Tuning a Nanobody Against an ATP-Cone Protein

An arginine sits in a loop between two helices of the target, an ATP-cone domain-containing protein from Lactobacillaceae. The binder, a 124-residue nanobody, meets this loop and the nearby helices. All structures and changes in binding described here are predicted, not measured.

Target sequence: MDLAKSITDAKLRVIKNDGTLIEFHPDQLRAALSEFTNNPDVIKRSEVLILTQLLSYSEIKQFDLKCIVYRTLRQLRYSKVANQYYRKKLAHEL

Starting nanobody: QVQLVESGGGLVQAGDSLRLACAASGITVSDYAMGWFRQAPGKEREYIARIIPIDDITYYADSVKGRYTISRDNAKNTAYLQMNSLKPEDTANYYCAAAKSFDDLESPSDYDYWGQGTQVTVSS

Co-folded model of the target and the binder:
């Protein structure tokens, strides 16, 4: 299964904090992970597990998407990437 | 109590091979990232290699790539460093380390547990 194609074909939408809807593109996830690591194994393994979870949605709140990213990084024990992601992307929303 | 004990060091000639072992107790090697570092006199500890429990993915510093192989034996709770084509510049004290985190493991500060080191001396 090509996860990136499946997600793109489903036209998953992200509900931003102001209520606007934007289309999710898998490249956005890769770009976000690349802010915190250049290790291709970390990026690839994280992407696979995150995109797989996103197949369950037609829409997702931006906050819930960020929680999936953080939780997945923690489950993979990419603890340093997870902590940096949390600090920059999630801490102010709690 | 976590303990990492390195062995297998010694004096060898340039071009020889050595296999270092790191026997662990107090942790399960299959659940930790294992790494090797070395320190030559007057130098900082240098990252050499690491192995990640997920699919046994391995990484190597450029200085040893192609000559060194990291591995582990979960039944013996031991990590290994196979060193081939040894050069005099490989002379150093070699340290085993273990980490709970699986990312960004190229700095000594990234590791939670350390062994005492084993000396490798390569004569020309």
């Amino acid at each position: 299964m090509d996860l990136a194609k499946s997600i793109t074909d489903a036209k998953l939408r992200v509900i931003k904090n102001d209520g606007t809807l934007i289309e999710f593109h898998p490249d956005q996830l890769r770009a976000a992970l690349s802010e915190f690591t250049n290790n291709p194994d970390v990026i690839k393994r994280s992407e696979v597990l995150i995109l797989t979870q996103l197949l369950s949605y037609s829409e997702i709140k931006q906050f819930d998407l960020k929680c999936i990213v953080y939780r997945t990084l923690r489950q993979l024990r990419y603890s340093k990437v997870a902590n940096q992601y949390y600090r920059k992307k999630l801490a102010h929303e709690l | 109590q976590v303990q990492l004990v390195e062995s297998g060091g010694g004096l060898v000639q340039a071009g020889d091979s050595l296999r270092l072992a790191c026997a662990a107790s107090g942790i399960t090697v299959s659940d930790y990232a294992m790494g090797w570092f070395r320190q030559a006199p007057g130098k900082e500890r240098e990252y050499i290699a690491r192995i990640i429990p997920i699919d046994d993915i391995t990484y190597y510093a450029d200085s040893v790539k192609g000559r060194y192989t990291i591995s582990r034996d979960n039944a013996k709770n031991t990590a290994y460093l196979q060193m081939n084509s040894l050069k005099p510049e490989d002379t150093a004290n070699y340290y085993c380390a273990a980490a709970k985190s699986f990312d960004d493991l190229e700095s000594p500060s990234d590791y939670d547990y350390w062994g005492q080191g084993t000396q490798v001396t390569v004569s020309s």

Residues are numbered sequentially along each chain, not by an antibody scheme. The arginine is the target's R77. Each mutant is compared with the parent, the best design so far.

Q: If the binder's F at position 102 becomes D, is predicted binding stronger or weaker?

A: Much weaker. In CDR3, F102 packs against the target's R77 and Y78 and shares a backbone hydrogen bond with R77. The mutant has no reliable pose, suggesting that a negative charge cannot replace the ring, even beside an arginine.

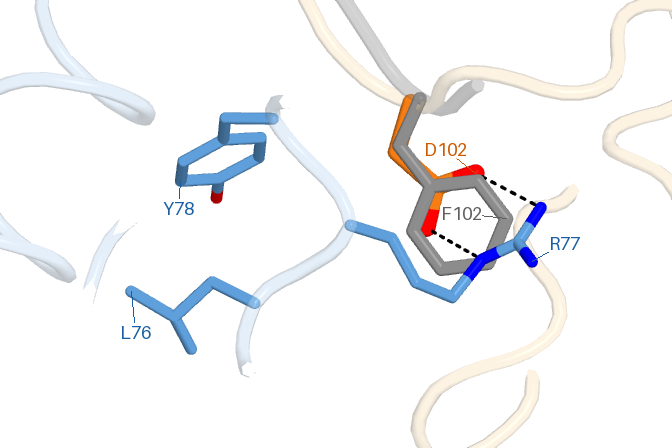
F to D at position 102 near the target's L76, R77 and Y78, with the old side chain gray, the new one orange and target residues blue. Throughout, dashed lines are the polar contacts of just the one model drawn; a bond that most other predictions lack is treated as absent in the text.

Q: Is the mutant with D to F at position 103 predicted to bind worse than the parent?

A: Yes, far worse. This CDR3 aspartate rests against the target's Y78, K80 and V81 and hydrogen bonds to the backbone of S79, K80 and V81. It probably caps the exposed amides where that helix begins. Phenylalanine cannot do this, and no dependable pose emerges.

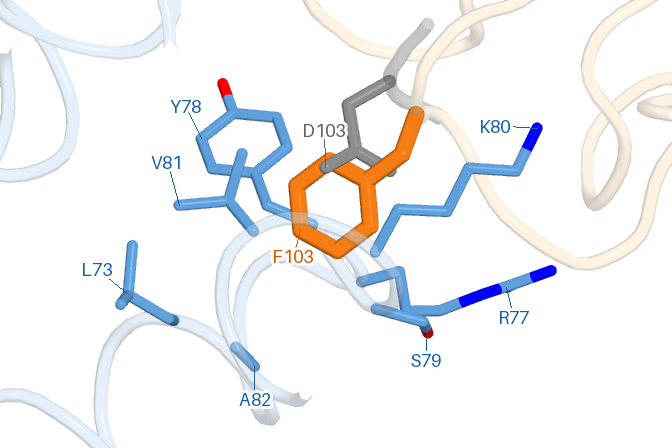
D to F at position 103, laid onto the parent's pose, near the target's R77 through A82.

Q: How does predicted affinity change with D to G at position 104?

A: It rises. D104 in CDR3 makes a backbone hydrogen bond to the target's K80, whereas glycine only grazes it, and the binder's D103 stops packing on the target's V81. These losses do not explain the gain; perhaps glycine lets the loop bend more comfortably. This mutant becomes the parent.

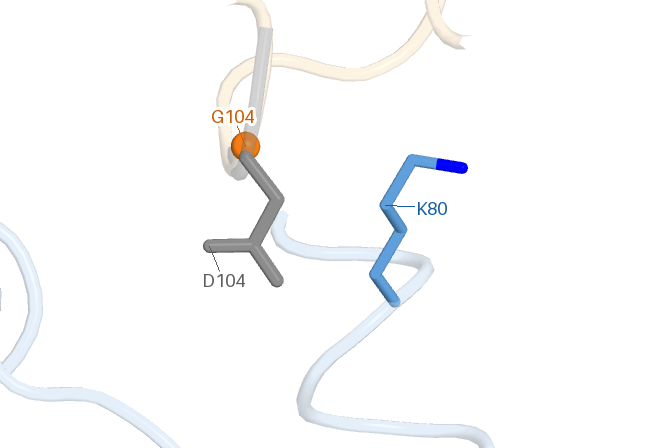
D to G at position 104, beside the target's K80.

Q: Would S to W at position 101 give a stronger or weaker binder in the model?

A: A much weaker one. S101 in CDR3 lies lightly against the target's R77, S79 and K80. The mutant cannot be placed with confidence, probably because the large ring lacks room.

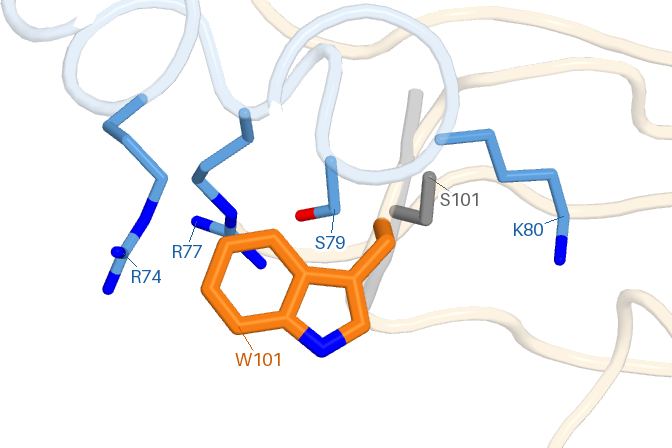
S to W at position 101, laid onto the parent's pose, near the target's R74, R77, S79 and K80.

Q: Is computed binding worse after D to E at position 110?

A: Yes, much worse. D110 in CDR3 packs on the target's K80 and forms a salt bridge with it. Glutamate keeps the charge but yields no trustworthy pose, so the side chain's length seems to matter too.

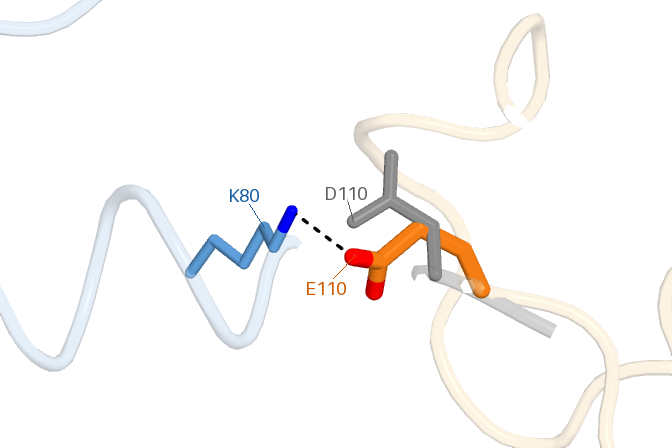
D to E at position 110, with the target's K80.

Q: What happens to predicted affinity with Y to L at position 59?

A: It falls sharply. Y59 in CDR2 hydrogen bonds to the target's N39 and D41 and leans on N39. Leucine has no hydroxyl to offer this polar patch, and the pose becomes uncertain.

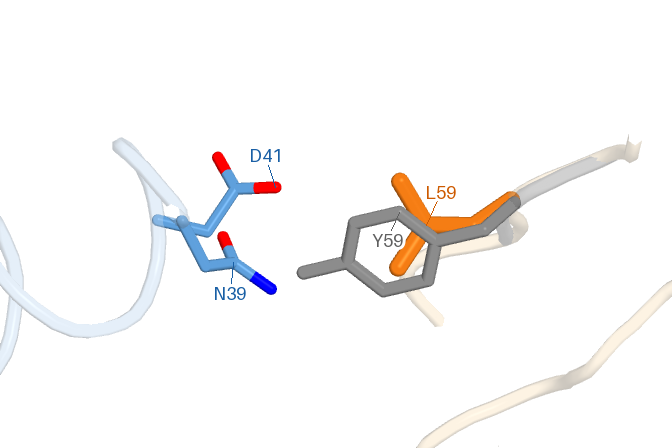
Y to L at position 59, laid onto the parent's pose, by the target's N39 and D41.

Q: With Y to I at position 59, would you expect stronger or weaker binding?

A: Far weaker, in the prediction. Isoleucine likewise cannot supply tyrosine's hydrogen bonds to the target's N39 and D41, and again no reliable pose appears.

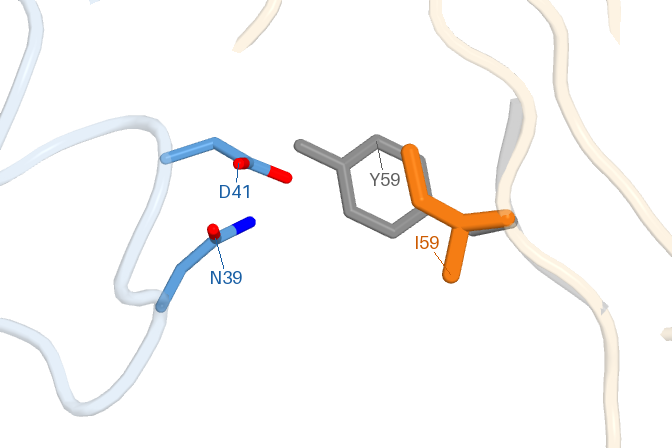
Y to I at position 59, laid onto the parent's pose, by the target's N39 and D41.

Q: Does D to W at position 55 make a worse predicted binder?

A: Yes, by a wide margin. D55 in CDR2 forms a salt bridge with R45 on a target helix. Tryptophan removes the charge and adds bulk, either of which could explain why the mutant has no convincing pose.

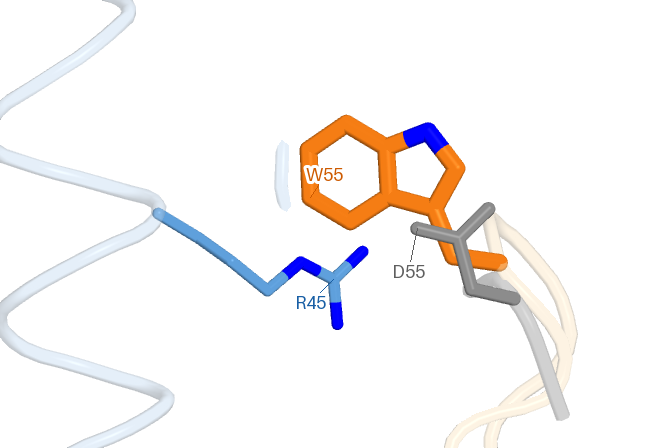
D to W at position 55, with the target's R45.

Q: How does predicted affinity respond to S to H at position 101?

A: It drops steeply. Histidine brushes the target's R77, S79 and K80 just as serine does, and the binder's D103 regains its packing on the target's V81. The contacts do not account for the drop.

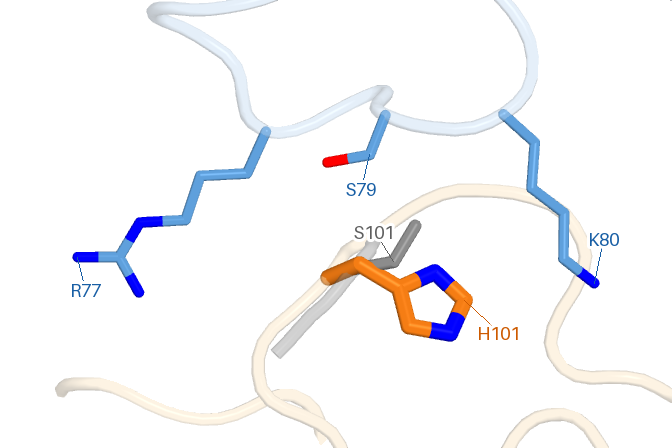
S to H at position 101, near the target's R77, S79 and K80.

Q: If S at position 101 becomes T, is modelled binding stronger or weaker?

A: Stronger. Where serine makes only glancing contact, threonine hydrogen bonds to the backbone of the target's R77 and S79. Its methyl group may hold the hydroxyl in a useful orientation. The gain comes despite the loss of a salt bridge between the binder's D31 and the target's R77. This mutant becomes the parent, carrying G104 and T101.

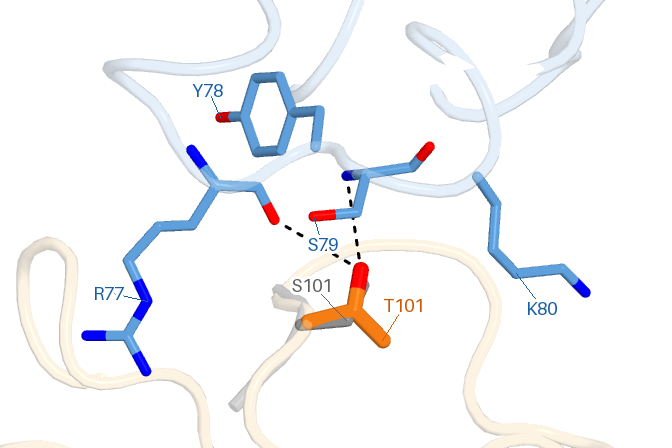
S to T at position 101, against the target's R77 through K80.

Q: Is the mutant with G to S at position 104 expected to bind worse than the parent?

A: Yes, far worse. Serine packs on the target's K80, which glycine hardly reaches, and the binder's D103 again packs on the target's V81. More contact is evidently no guarantee of improvement; the cost may lie in the loop's shape.

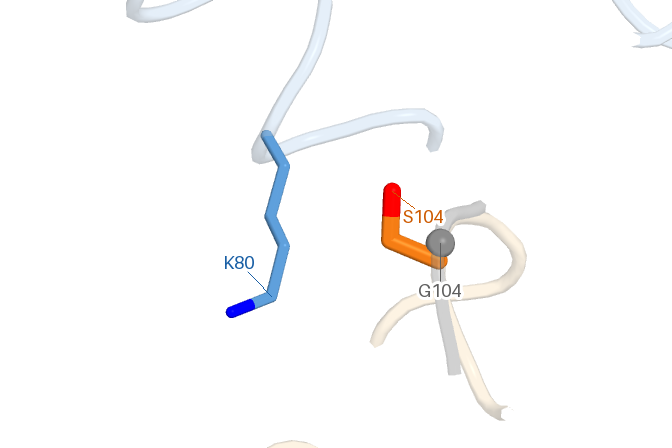
G to S at position 104, beside the target's K80.

Q: What does T to V at position 101 do to predicted affinity?

A: It lowers it. Valine packs on the target's S79 but loses threonine's hydrogen bonds to the R77 and S79 backbone. Since the two side chains have nearly the same shape, this points to the value of the hydroxyl.

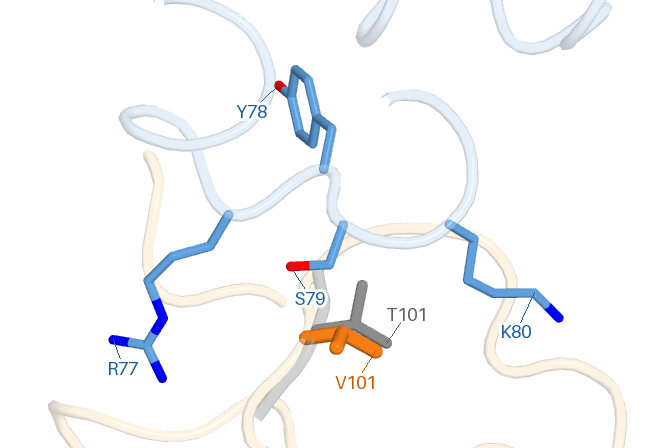
T to V at position 101, against the target's R77 through K80.

Q: Does D to H at position 103 strengthen or weaken predicted binding?

A: It weakens it greatly. Aspartate's hydrogen bonds to the target's S79, K80 and V81 backbone give way to an uncertain pose. Histidine is polar, but like phenylalanine it seems a poor substitute for a compact carboxylate.

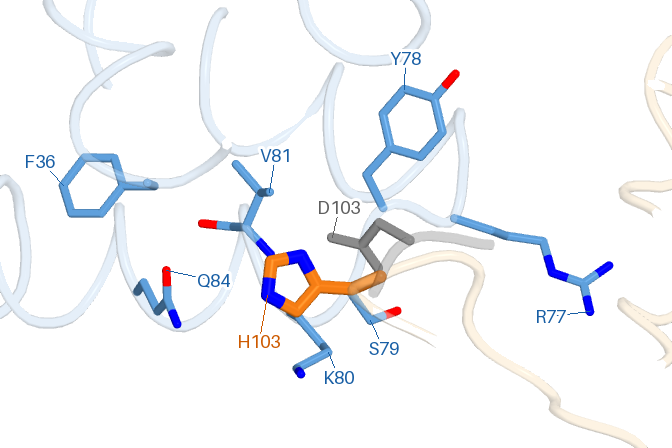
D to H at position 103, laid onto the parent's pose, near the target's F36, R77 through V81, and Q84.

Q: Is modelled binding worse with Y to A at position 59?

A: Yes, worse. Alanine keeps no lasting contact with the target, giving up the hydrogen bonds to N39 and D41. It costs less than leucine or isoleucine did, perhaps because a gap suits this polar patch better than a branched hydrocarbon.

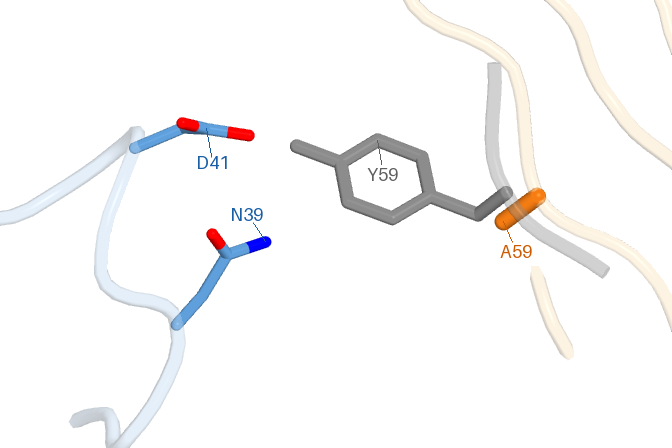
Y to A at position 59, by the target's N39 and D41.

Q: How does computed affinity shift with T to E at position 101?

A: It falls a long way. Glutamate packs on and hydrogen bonds to the target's S79, and the binder's D103 recovers contact with the side of the target's V81, but threonine's bond to R77 is gone. A long, charged side chain probably fits poorly here.

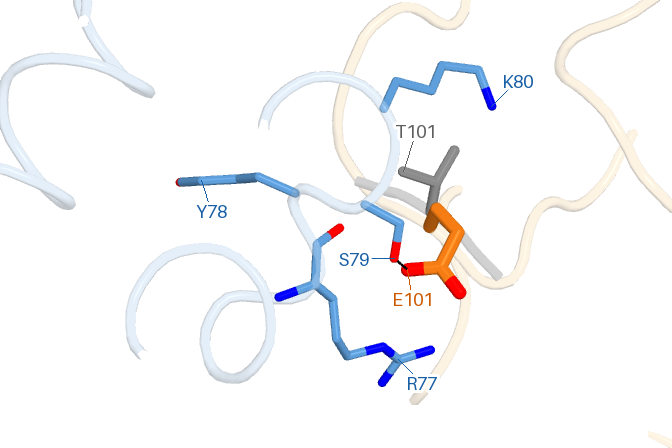
T to E at position 101, against the target's R77 through K80.

Q: Would T to D at position 101 make predicted binding stronger or weaker?

A: Much weaker, with no dependable pose. Threonine's hydroxyl can donate a hydrogen bond to the target's backbone around R77 and S79. A carboxylate can only accept, which may explain why both acids fare badly.

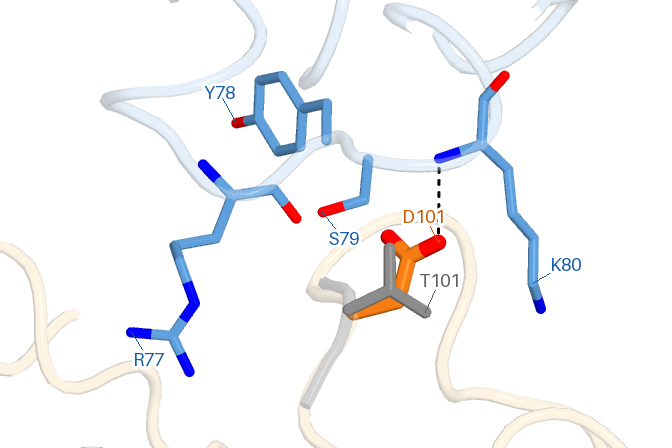
T to D at position 101, near the target's R77 through K80.

Q: Is G to A at position 104 predicted to bind worse than the parent?

A: Yes, far worse. Glycine scarcely meets the target's K80, yet adding one methyl group leaves the pose in doubt. Glycine outperforms aspartate, serine and alanine, which suggests that the loop benefits from its backbone freedom or lack of bulk.

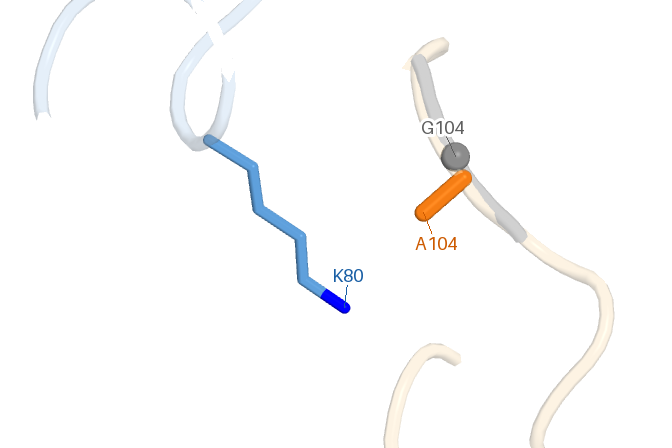
G to A at position 104, beside the target's K80.

The best design overall carries D to G at position 104 and S to T at position 101. Its interface is confidently modelled, and it is predicted to bind far better than the starting nanobody.

Final nanobody: QVQLVESGGGLVQAGDSLRLACAASGITVSDYAMGWFRQAPGKEREYIARIIPIDDITYYADSVKGRYTISRDNAKNTAYLQMNSLKPEDTANYYCAAAKTFDGLESPSDYDYWGQGTQVTVSS

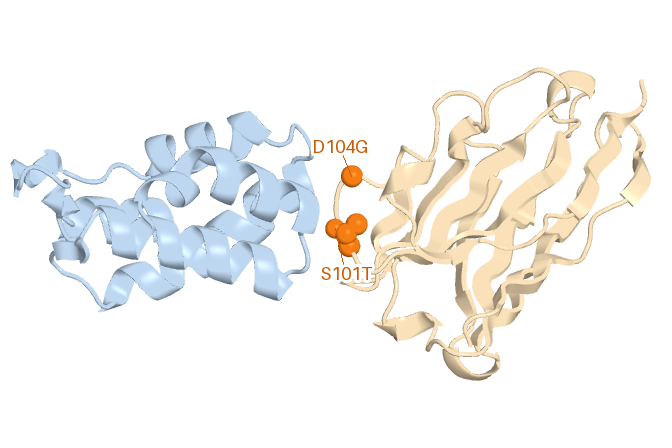
The final complex, with the target pale blue, the binder pale orange and the side chains that differ from the start as orange spheres.

The predictions favor a binder that engages the target's backbone from R77 to V81. In CDR3, that means threonine's small hydroxyl-bearing side chain at 101, an aromatic ring at 102 against R77 and Y78, and aspartate at 103 at the start of the helix. Glycine is preferred at 104, and aspartate at 110 to pair with the target's K80.

In CDR2, they favor aspartate at 55 opposite the target's R45 and tyrosine at 59 for its N39 and D41. The binder's I54 and I57 add packing, and its D31 and K100 make backbone hydrogen bonds with the target's R77, though none of these four is tested by mutation.

The predictions argue against bulky or acidic residues at 101, an acid at 102, rings at 103, even small side chains at 104, a longer acid at 110, tryptophan at 55 and aliphatic residues at 59.